Biochemist: Our starting design is an antibody Fv against the small ubiquitin-related modifier of Plectus sambesii.

The target: MKCNVIKNLIDQLNKVQISAASQSAPAAAASVATTTIKSGQRSITVKVIDQDGRQIEFQMNYDSKLGRVMTQYAARKGMPVKSLKFSFDGVRVQEEHTPEFFDMEDGDIIEVFHLTEGGCY

The Fv: VH: EVKLEESGGGLVQPGGSMKLSCAASGFTYKRFLINWVRQSPEKGLEWVAEIIAYIDFIAIYYAESVKERFTILRDDSKSSVYLQMNSLRAEDTGIYYCSRNKPSPGVNIDGIMHVWGAGTTVTVSS VL: DIQMTQSPTSLSASVGETVTITCRTSENIYKQLTWYQQKQGKSPQVLVYNYKKLADGVPSRFSGSGSGTQYSLKINSLQPEDFGTYYCQHQFGGGPTFGGGTKLEIK

This is the structural model for those sequences.
């Protein structure tokens, strides 16, 4: 794959965006019920939907890292994970994030976008 | 040798529900890609749903014609994948196969359906 | 989902003839195409994968070709065991959808 120049650009963009994305993480303010959530025992379904409305559904532990979902999505699509941007409620998803971090519910949607500056196929 | 056996088909009325089973033997159940495929005289082979299982997560994808009505379930203790079918319609009638990719030594999983079961027949008719 | 359009729907040919079946896709599938053969009363079997690679035990009279959104299966010198139904299918991404099939019948 002949993507070296493009990879350098993507790496620079990711470096800048990492610091910006951390500021908009939704505070998982406990909004209502005094529900106790037990980490590691709860499974959740998360949907990843692209710009064309195509989706892949993932079942994972509530406290598992979304980085694994991002990597598998990219592999299934035949794309470098660094060429993709994943977003939940307007917040960029980082590899260390979890459904618990975002206080996700079953069926919640992560949107995925191509980084259009010369992405590799 | 990997073997697949479908079961659970039969006659059901429109609007009804049915659960198909795909029992697997002869493979490591840690990492696999299984598809449900149905066949009718009118449409031939029609992909229905796909499950990709890794140790720490599962990816599932559905055909547009069945999403929100069909659900893939799994039971690791029985080495089985299920297809829960709800709100059945006449056009869901057909032979349902499960199929699996060939085991690979690498991390890549392809969607090539190397292993097929014999199929189980679903008839949606009043 | 990627739409797979297969032609012809049916084809009559004699033993010894050469036939070609085509498969068109609604978007580029980057050569991730598989051909299946199904004999009457049996489950489908992989015939050609990665658009041109023959599955184990498949005779060399079968060949696949194509790129982008257009692919072909060619069968040289048809034999009696080649009659049946042929399906194309992609593995590029999303759902691995099938073409509508081509029934190859003896003339």
């Amino acid at each position: 794959m002949k993507c070296n120049v493009i990879k350098n650009l993507i790496d620079q963009l990711n470096k800048v965006q990492i610091s910006a994305a951390s500021q908009s993480a939704p505070a998982a303010a406990a909004s209502v019920a005094t529900t106790t959530i037990k980490s590691g025992q709860r499974s959740i379904t998360v949907k990843v939907i692209d710009q064309d409305g195509r989706q892949i559904e993932f079942q994972m532990n509530y406290d598992s890292k979304l980085g694994r979902v991002m990597t598998q999505y990219a592999a299934r699509k035949g794309m470098p994970v660094k060429s993709l941007k994943f977003s939940f409620d307007g917040v960029r998803v980082q590899e260390e994030h979890t459904p618990e971090f975002f206080d996700m519910e079953d069926g919640d949607i992560i949107e995925v976008f191509h980084l259009t500056e010369g992405g590799c196929y | 040798e990997v073997k697949l056996e479908e079961s659970g088909g039969g006659l059901v009325q429109p609007g009804g529900s049915m659960k198909l089973s795909c029992a697997a033997s002869g493979f490591t159940y840690k990492r696999f890609l299984i598809n449900w495929v149905r066949q009718s005289p009118e449409k031939g082979l029609e992909w229905v749903a796909e499950i990709i299982a890794y140790i720490d997560f599962i990816a599932i994808y559905y055909a547009e014609s069945v999403k929100e009505r069909f659900t893939i379930l799994r039971d690791d203790s029985k080495s089985s994948v299920y297809l829960q079918m709800n709100s059945l319609r006449a056009e869901d009638t057909g032979i349902y196969y499960c199929s699996r990719n060939k085991p690979s030594p690498g991390v890549n999983i392809d969607g090539i359906m190397h292993v097929w079961g014999a199929g189980t027949t679903v008839t949606v008719s009043s | 989902d990627i739409q797979m359009t297969q032609s012809p729907t049916s084809l009559s040919a004699s033993v010894g003839e050469t036939v070609t079946i085509t498969c068109r896709t609604s978007e580029n599938i980057y050569k991730q195409l598989t051909w299946y053969q199904q004999k009457q009363g049996k489950s489908p079997q992989v015939l050609v994968y990665n658009y041109k690679k023959l599955a184990d035990g498949v005779p060399s009279r079968f060949s696949g070709s194509g790129s982008g959104t257009q692919y072909s299966l060619k069968i040289n010198s048809l034999q009696p065991e080649d009659f049946g139904t042929y399906y194309c299918q992609h593995q590029f991404g999303g759902g691995p959808t099938f073409g509508g099939g081509t029934k190859l019948e003896i003339k």

How does it sit?

Structural biologist: It has no reliable placement on the target. All structures here are computed rather than measured, as is each verdict on whether an edit helps, harms or preserves binding. H: and L: mark the antibody's heavy and light chains, each numbered sequentially, and unprefixed residues are the target's.

Biochemist: What does H:F57S + H:A59I do?

Structural biologist: Predicted binding is weaker. CDR-H2 trades an aromatic ring for a small hydroxyl and gains bulk two positions along. Neither version docks convincingly, so contacts cannot say why.

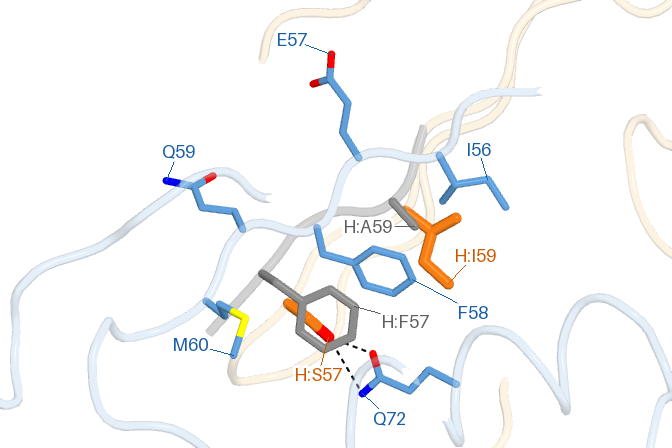
H:F57S + H:A59I near target E57, F58 and Q59, with old side chains gray, new ones orange and target residues blue. Dashes in these pictures mark polar contacts in a single prediction; some don't hold up in repeat predictions, and the text doesn't count them.

Biochemist: And H:F57Q + L:F92Y?

Structural biologist: This mutant is a poorer predicted binder than the start. The same ring becomes a polar amide, while CDR-L3 gains a hydroxyl. There is still no dependable interface to interpret.

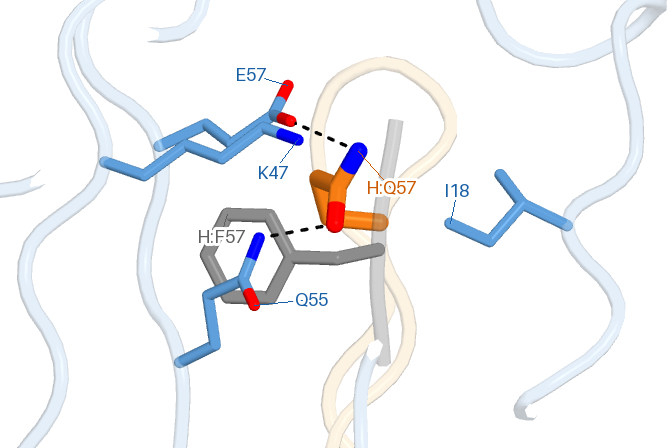
H:F57Q with target I18, K47, Q55 and E57.

Biochemist: What about H:Y54M + H:D56S?

Structural biologist: The predicted effect is negative. CDR-H2 gives up an aromatic ring and a negative charge, and the placement stays uncertain.

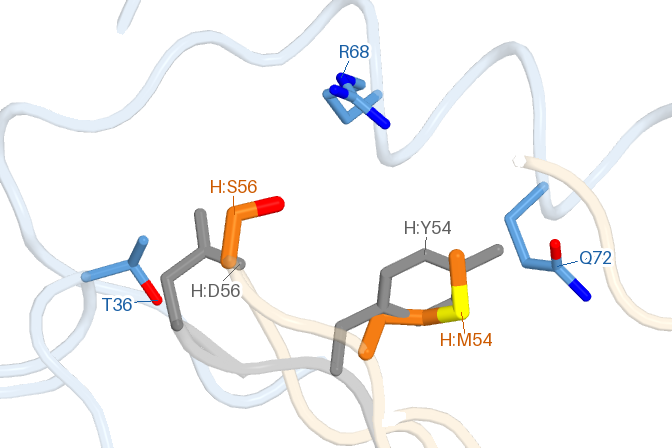
H:Y54M + H:D56S with target T36, R68 and Q72.

Biochemist: How does H:D56N + L:Y30S fare?

Structural biologist: Predicted affinity decreases, so the start remains the working design. Asparagine keeps aspartate's shape without its charge, and CDR-L1 loses a ring, but no trustworthy pose shows which matters.

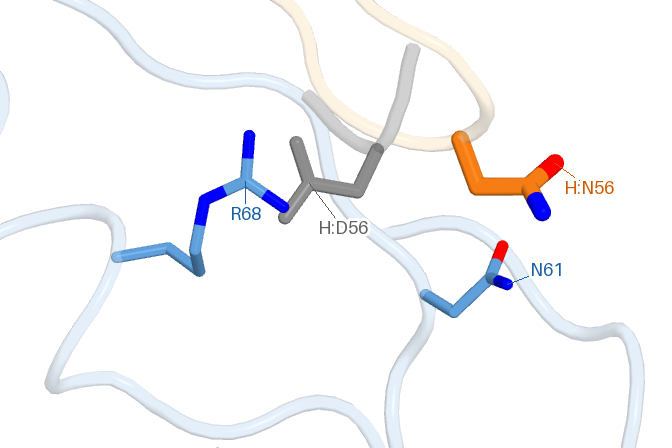
H:D56N with target N61 and R68.

Biochemist: What happens with L:G95P?

Structural biologist: Predicted binding is improved, and this becomes the working design. The Fv now adopts a definite pose, although the new proline only grazes R76. Proline restricts a backbone that glycine leaves flexible, so it may help by shaping CDR-L3.

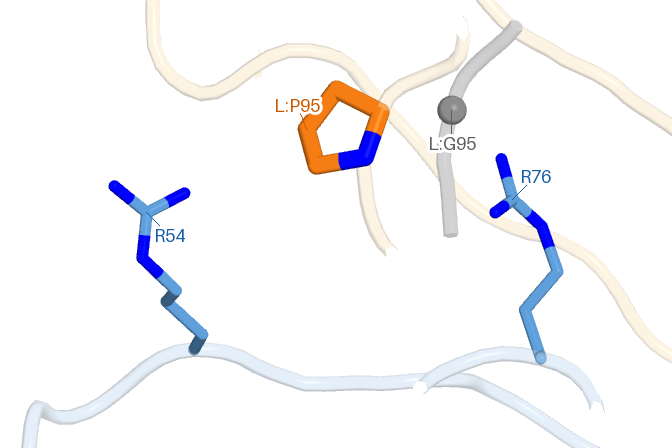
L:G95P with target R54 and R76.

Biochemist: And H:Y54L + L:P96D?

Structural biologist: Predicted binding is much weaker, and the pose becomes uncertain. H:Y54 lies against Q72 and hydrogen-bonds to it, a bond leucine's side chain cannot make. L:P96 only brushes R76, but replacing it may loosen the loop. Either edit could be responsible.

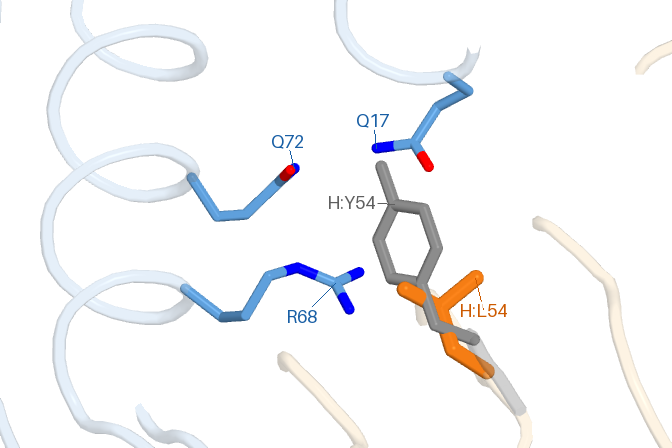
H:Y54L with target Q17, R68 and Q72.

Biochemist: What does H:F27L + H:A59E give?

Structural biologist: A strongly negative predicted effect, with no reliable docking. H:F27, in CDR-H1, has no lasting target contact, whereas H:A59 rests against F58. A larger, charged glutamate probably suits that aromatic surface poorly, though the leucine could also disturb its own loop.

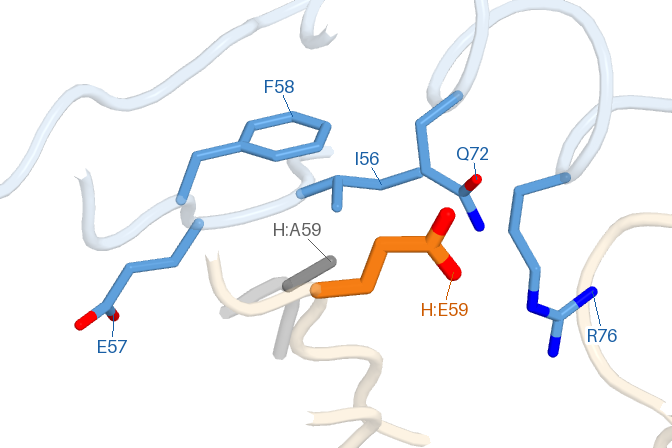
H:A59E with target I56, E57, F58, Q72 and R76.

Biochemist: How about H:F57D + H:A59G?

Structural biologist: Predicted affinity decreases sharply, and no clear pose survives. In the working design, H:F57 nestles among F58, M60, R68 and Q72, with the H:A59 methyl also against F58. The mutant removes both ring and methyl, plausibly stripping the nonpolar cover from this patch.

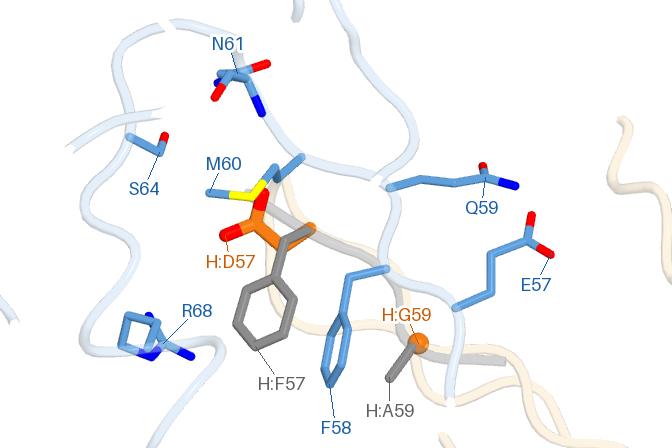
H:F57D + H:A59G with target F58, M60 and R68.

Biochemist: And H:P105H + L:G93E?

Structural biologist: It is a far poorer predicted binder, without a settled placement. H:P105, in CDR-H3, makes no persistent contact, and L:G93 only skims R76, K77 and G78. Those contacts explain little, though replacing proline or glycine can alter a loop's shape.

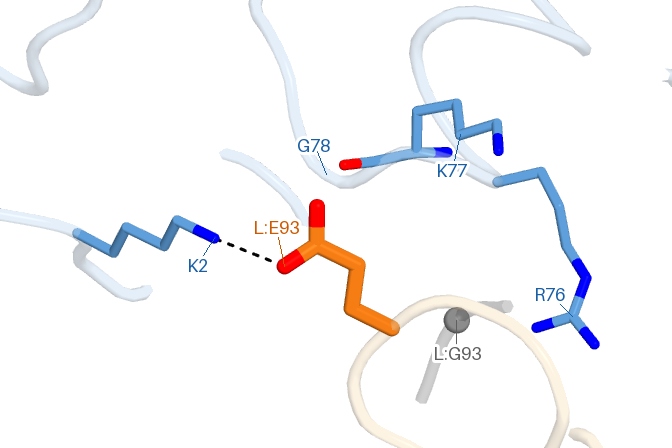
L:G93E with target R76, K77 and G78.

Biochemist: What about H:Y54E + H:D56E?

Structural biologist: Predicted binding is much stronger, and both edits enter the working design. The pose shifts, and H:E54 gives up tyrosine's contacts with Q72 without finding a steady partner. H:E56 keeps aspartate's salt bridge to R68 and now also lies against that arginine. Its extra methylene may give a better reach to this helix, but neither edit is tested alone.

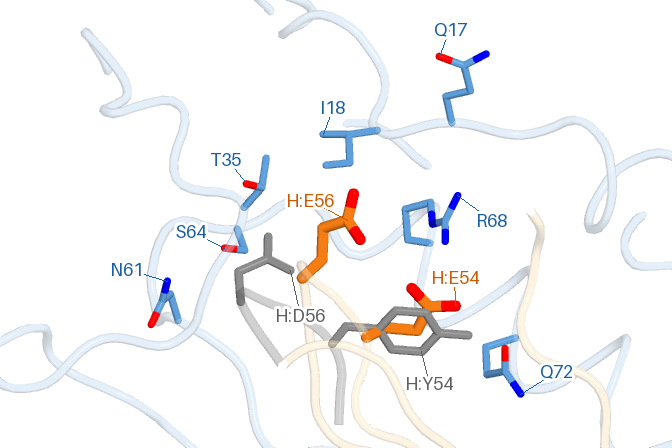
H:Y54E + H:D56E with target T35, R68 and Q72.

Biochemist: How does L:G94L fare?

Structural biologist: Predicted binding is greatly reduced, and the docking turns unreliable. The backbone of L:G94 hydrogen-bonds with R76, including to its main chain. Glycine may allow a conformation or close approach that leucine hinders.

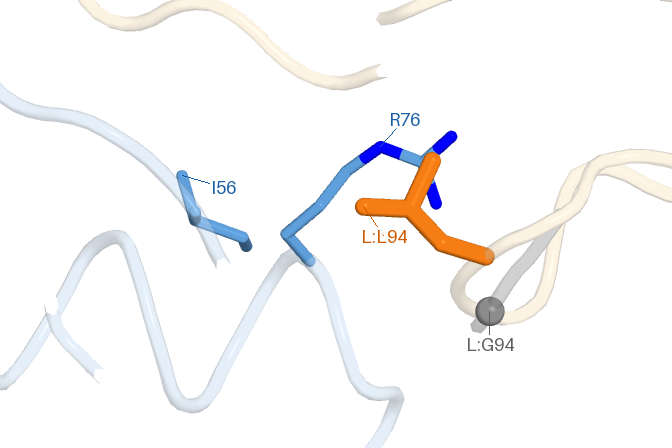
L:G94L with target I56 and R76.

Biochemist: And H:F32T + H:I109M?

Structural biologist: Predicted affinity increases, so the working design takes both. Neither residue at H:32 holds a target contact, nor does H:I109, while the flexible methionine in CDR-H3 just reaches N14. The pose shifts too, and so light a touch hardly explains the gain.

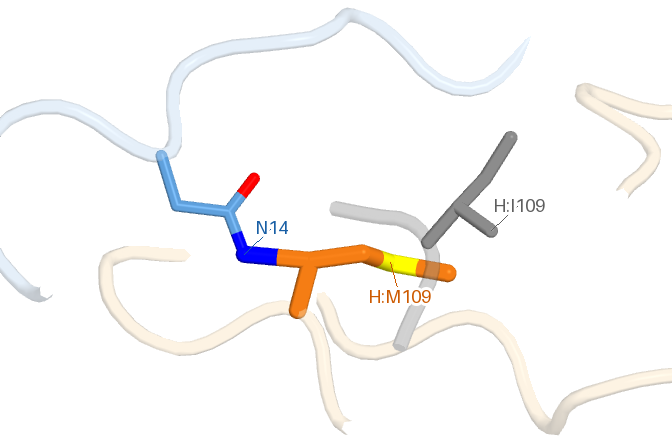
H:I109M with target N14.

Biochemist: What does L:G93S + L:G94L do?

Structural biologist: The predicted effect is strongly negative. Serine skims the same residues as glycine. Leucine presses against I56 and R76, keeping the bond to R76's main chain but losing the other backbone bond. In the shifted pose, H:I52 meets R76, while H:Y61 contacts Q55 and loses its R76 packing and K77 hydrogen bond. The added packing apparently fails to repay those losses.

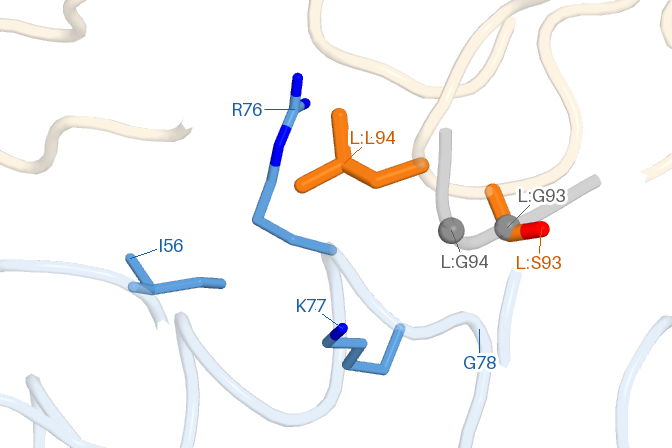
L:G93S + L:G94L with target I56, R76, K77 and G78.

Biochemist: What about H:L33I + L:G93S?

Structural biologist: Predicted binding is far weaker. H:33 has no steady target contact either way, while serine turns a glancing touch into a hydrogen bond to K77's backbone. H:R31 gains a hydrogen bond to Q72 and H:D110 a salt bridge with R76, but H:Y61 loses its bond to K77. That loss may matter, though the contacts do not readily explain so large a drop.

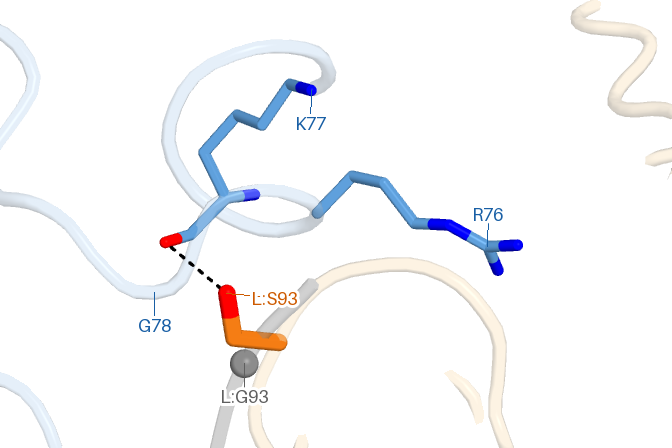
L:G93S with target R76, K77 and G78.

Biochemist: And H:E54Y + L:G94L?

Structural biologist: This mutant is a much poorer predicted binder. In the current working design, the backbone of H:E54 hydrogen-bonds to T35; tyrosine instead regains its Q72 contacts. Leucine lies against I56 and R76 but forfeits glycine's backbone bonds. As the pose shifts, H:I55 loses a backbone bond to T36, and H:Y61 lets go of R76 and K77. New contacts from H:F57 to M60, H:Y61 to Q55 and H:D110 to R76 seem not to compensate.

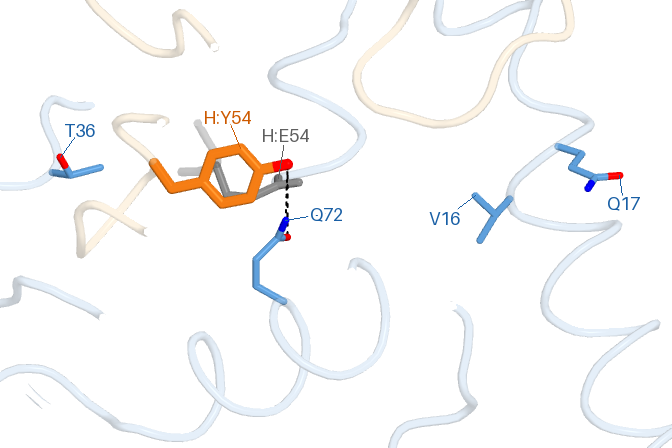
H:E54Y with target V16, Q17, T36 and Q72.

Biochemist: Which design comes out best overall?

Structural biologist: The one carrying H:F32T + H:Y54E + H:D56E + H:I109M + L:G95P, with a confidently modelled interface and far stronger predicted binding than the start.

Its sequence: VH: EVKLEESGGGLVQPGGSMKLSCAASGFTYKRTLINWVRQSPEKGLEWVAEIIAEIEFIAIYYAESVKERFTILRDDSKSSVYLQMNSLRAEDTGIYYCSRNKPSPGVNMDGIMHVWGAGTTVTVSS VL: DIQMTQSPTSLSASVGETVTITCRTSENIYKQLTWYQQKQGKSPQVLVYNYKKLADGVPSRFSGSGSGTQYSLKINSLQPEDFGTYYCQHQFGGPPTFGGGTKLEIK

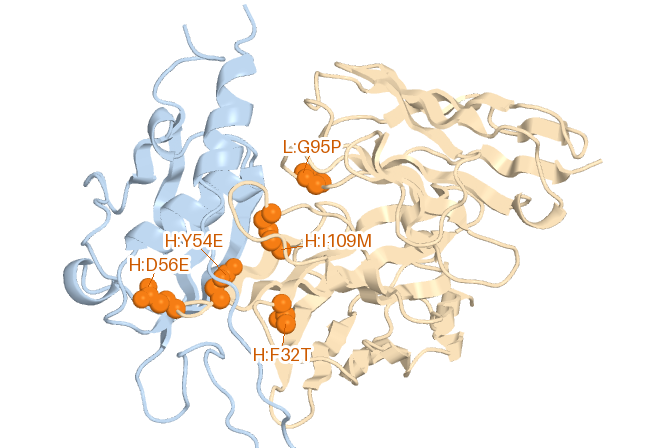
The whole final complex, with the target pale blue, the binder pale orange and side chains that differ from the start as orange spheres.

Biochemist: So what does this target want from a binder?

Structural biologist: The predictions favor an interface built around CDR-H2. Aromatic H:F57 fits among F58, R68, V69 and Q72, small nonpolar H:A59 meets F58, and H:I58 and H:I60 pair their backbones with the target strand at Q59 and E57. Glutamates at H:54 and H:56 are favored as a pair, with H:E56 bridging to R68.

R76 is the other focus, held by acidic H:E50, aromatic H:Y61 and the backbone of L:G94, with proline favored next door at L:95.

The clearest thing to avoid is leucine at L:94. Polar replacements for H:F57, changes to H:A59 and side chains at L:93 also look unfavorable, though each appears only alongside another edit. Around R76 and K77, the predictions favor preserving the existing hydrogen bonds over adding contacts at their expense.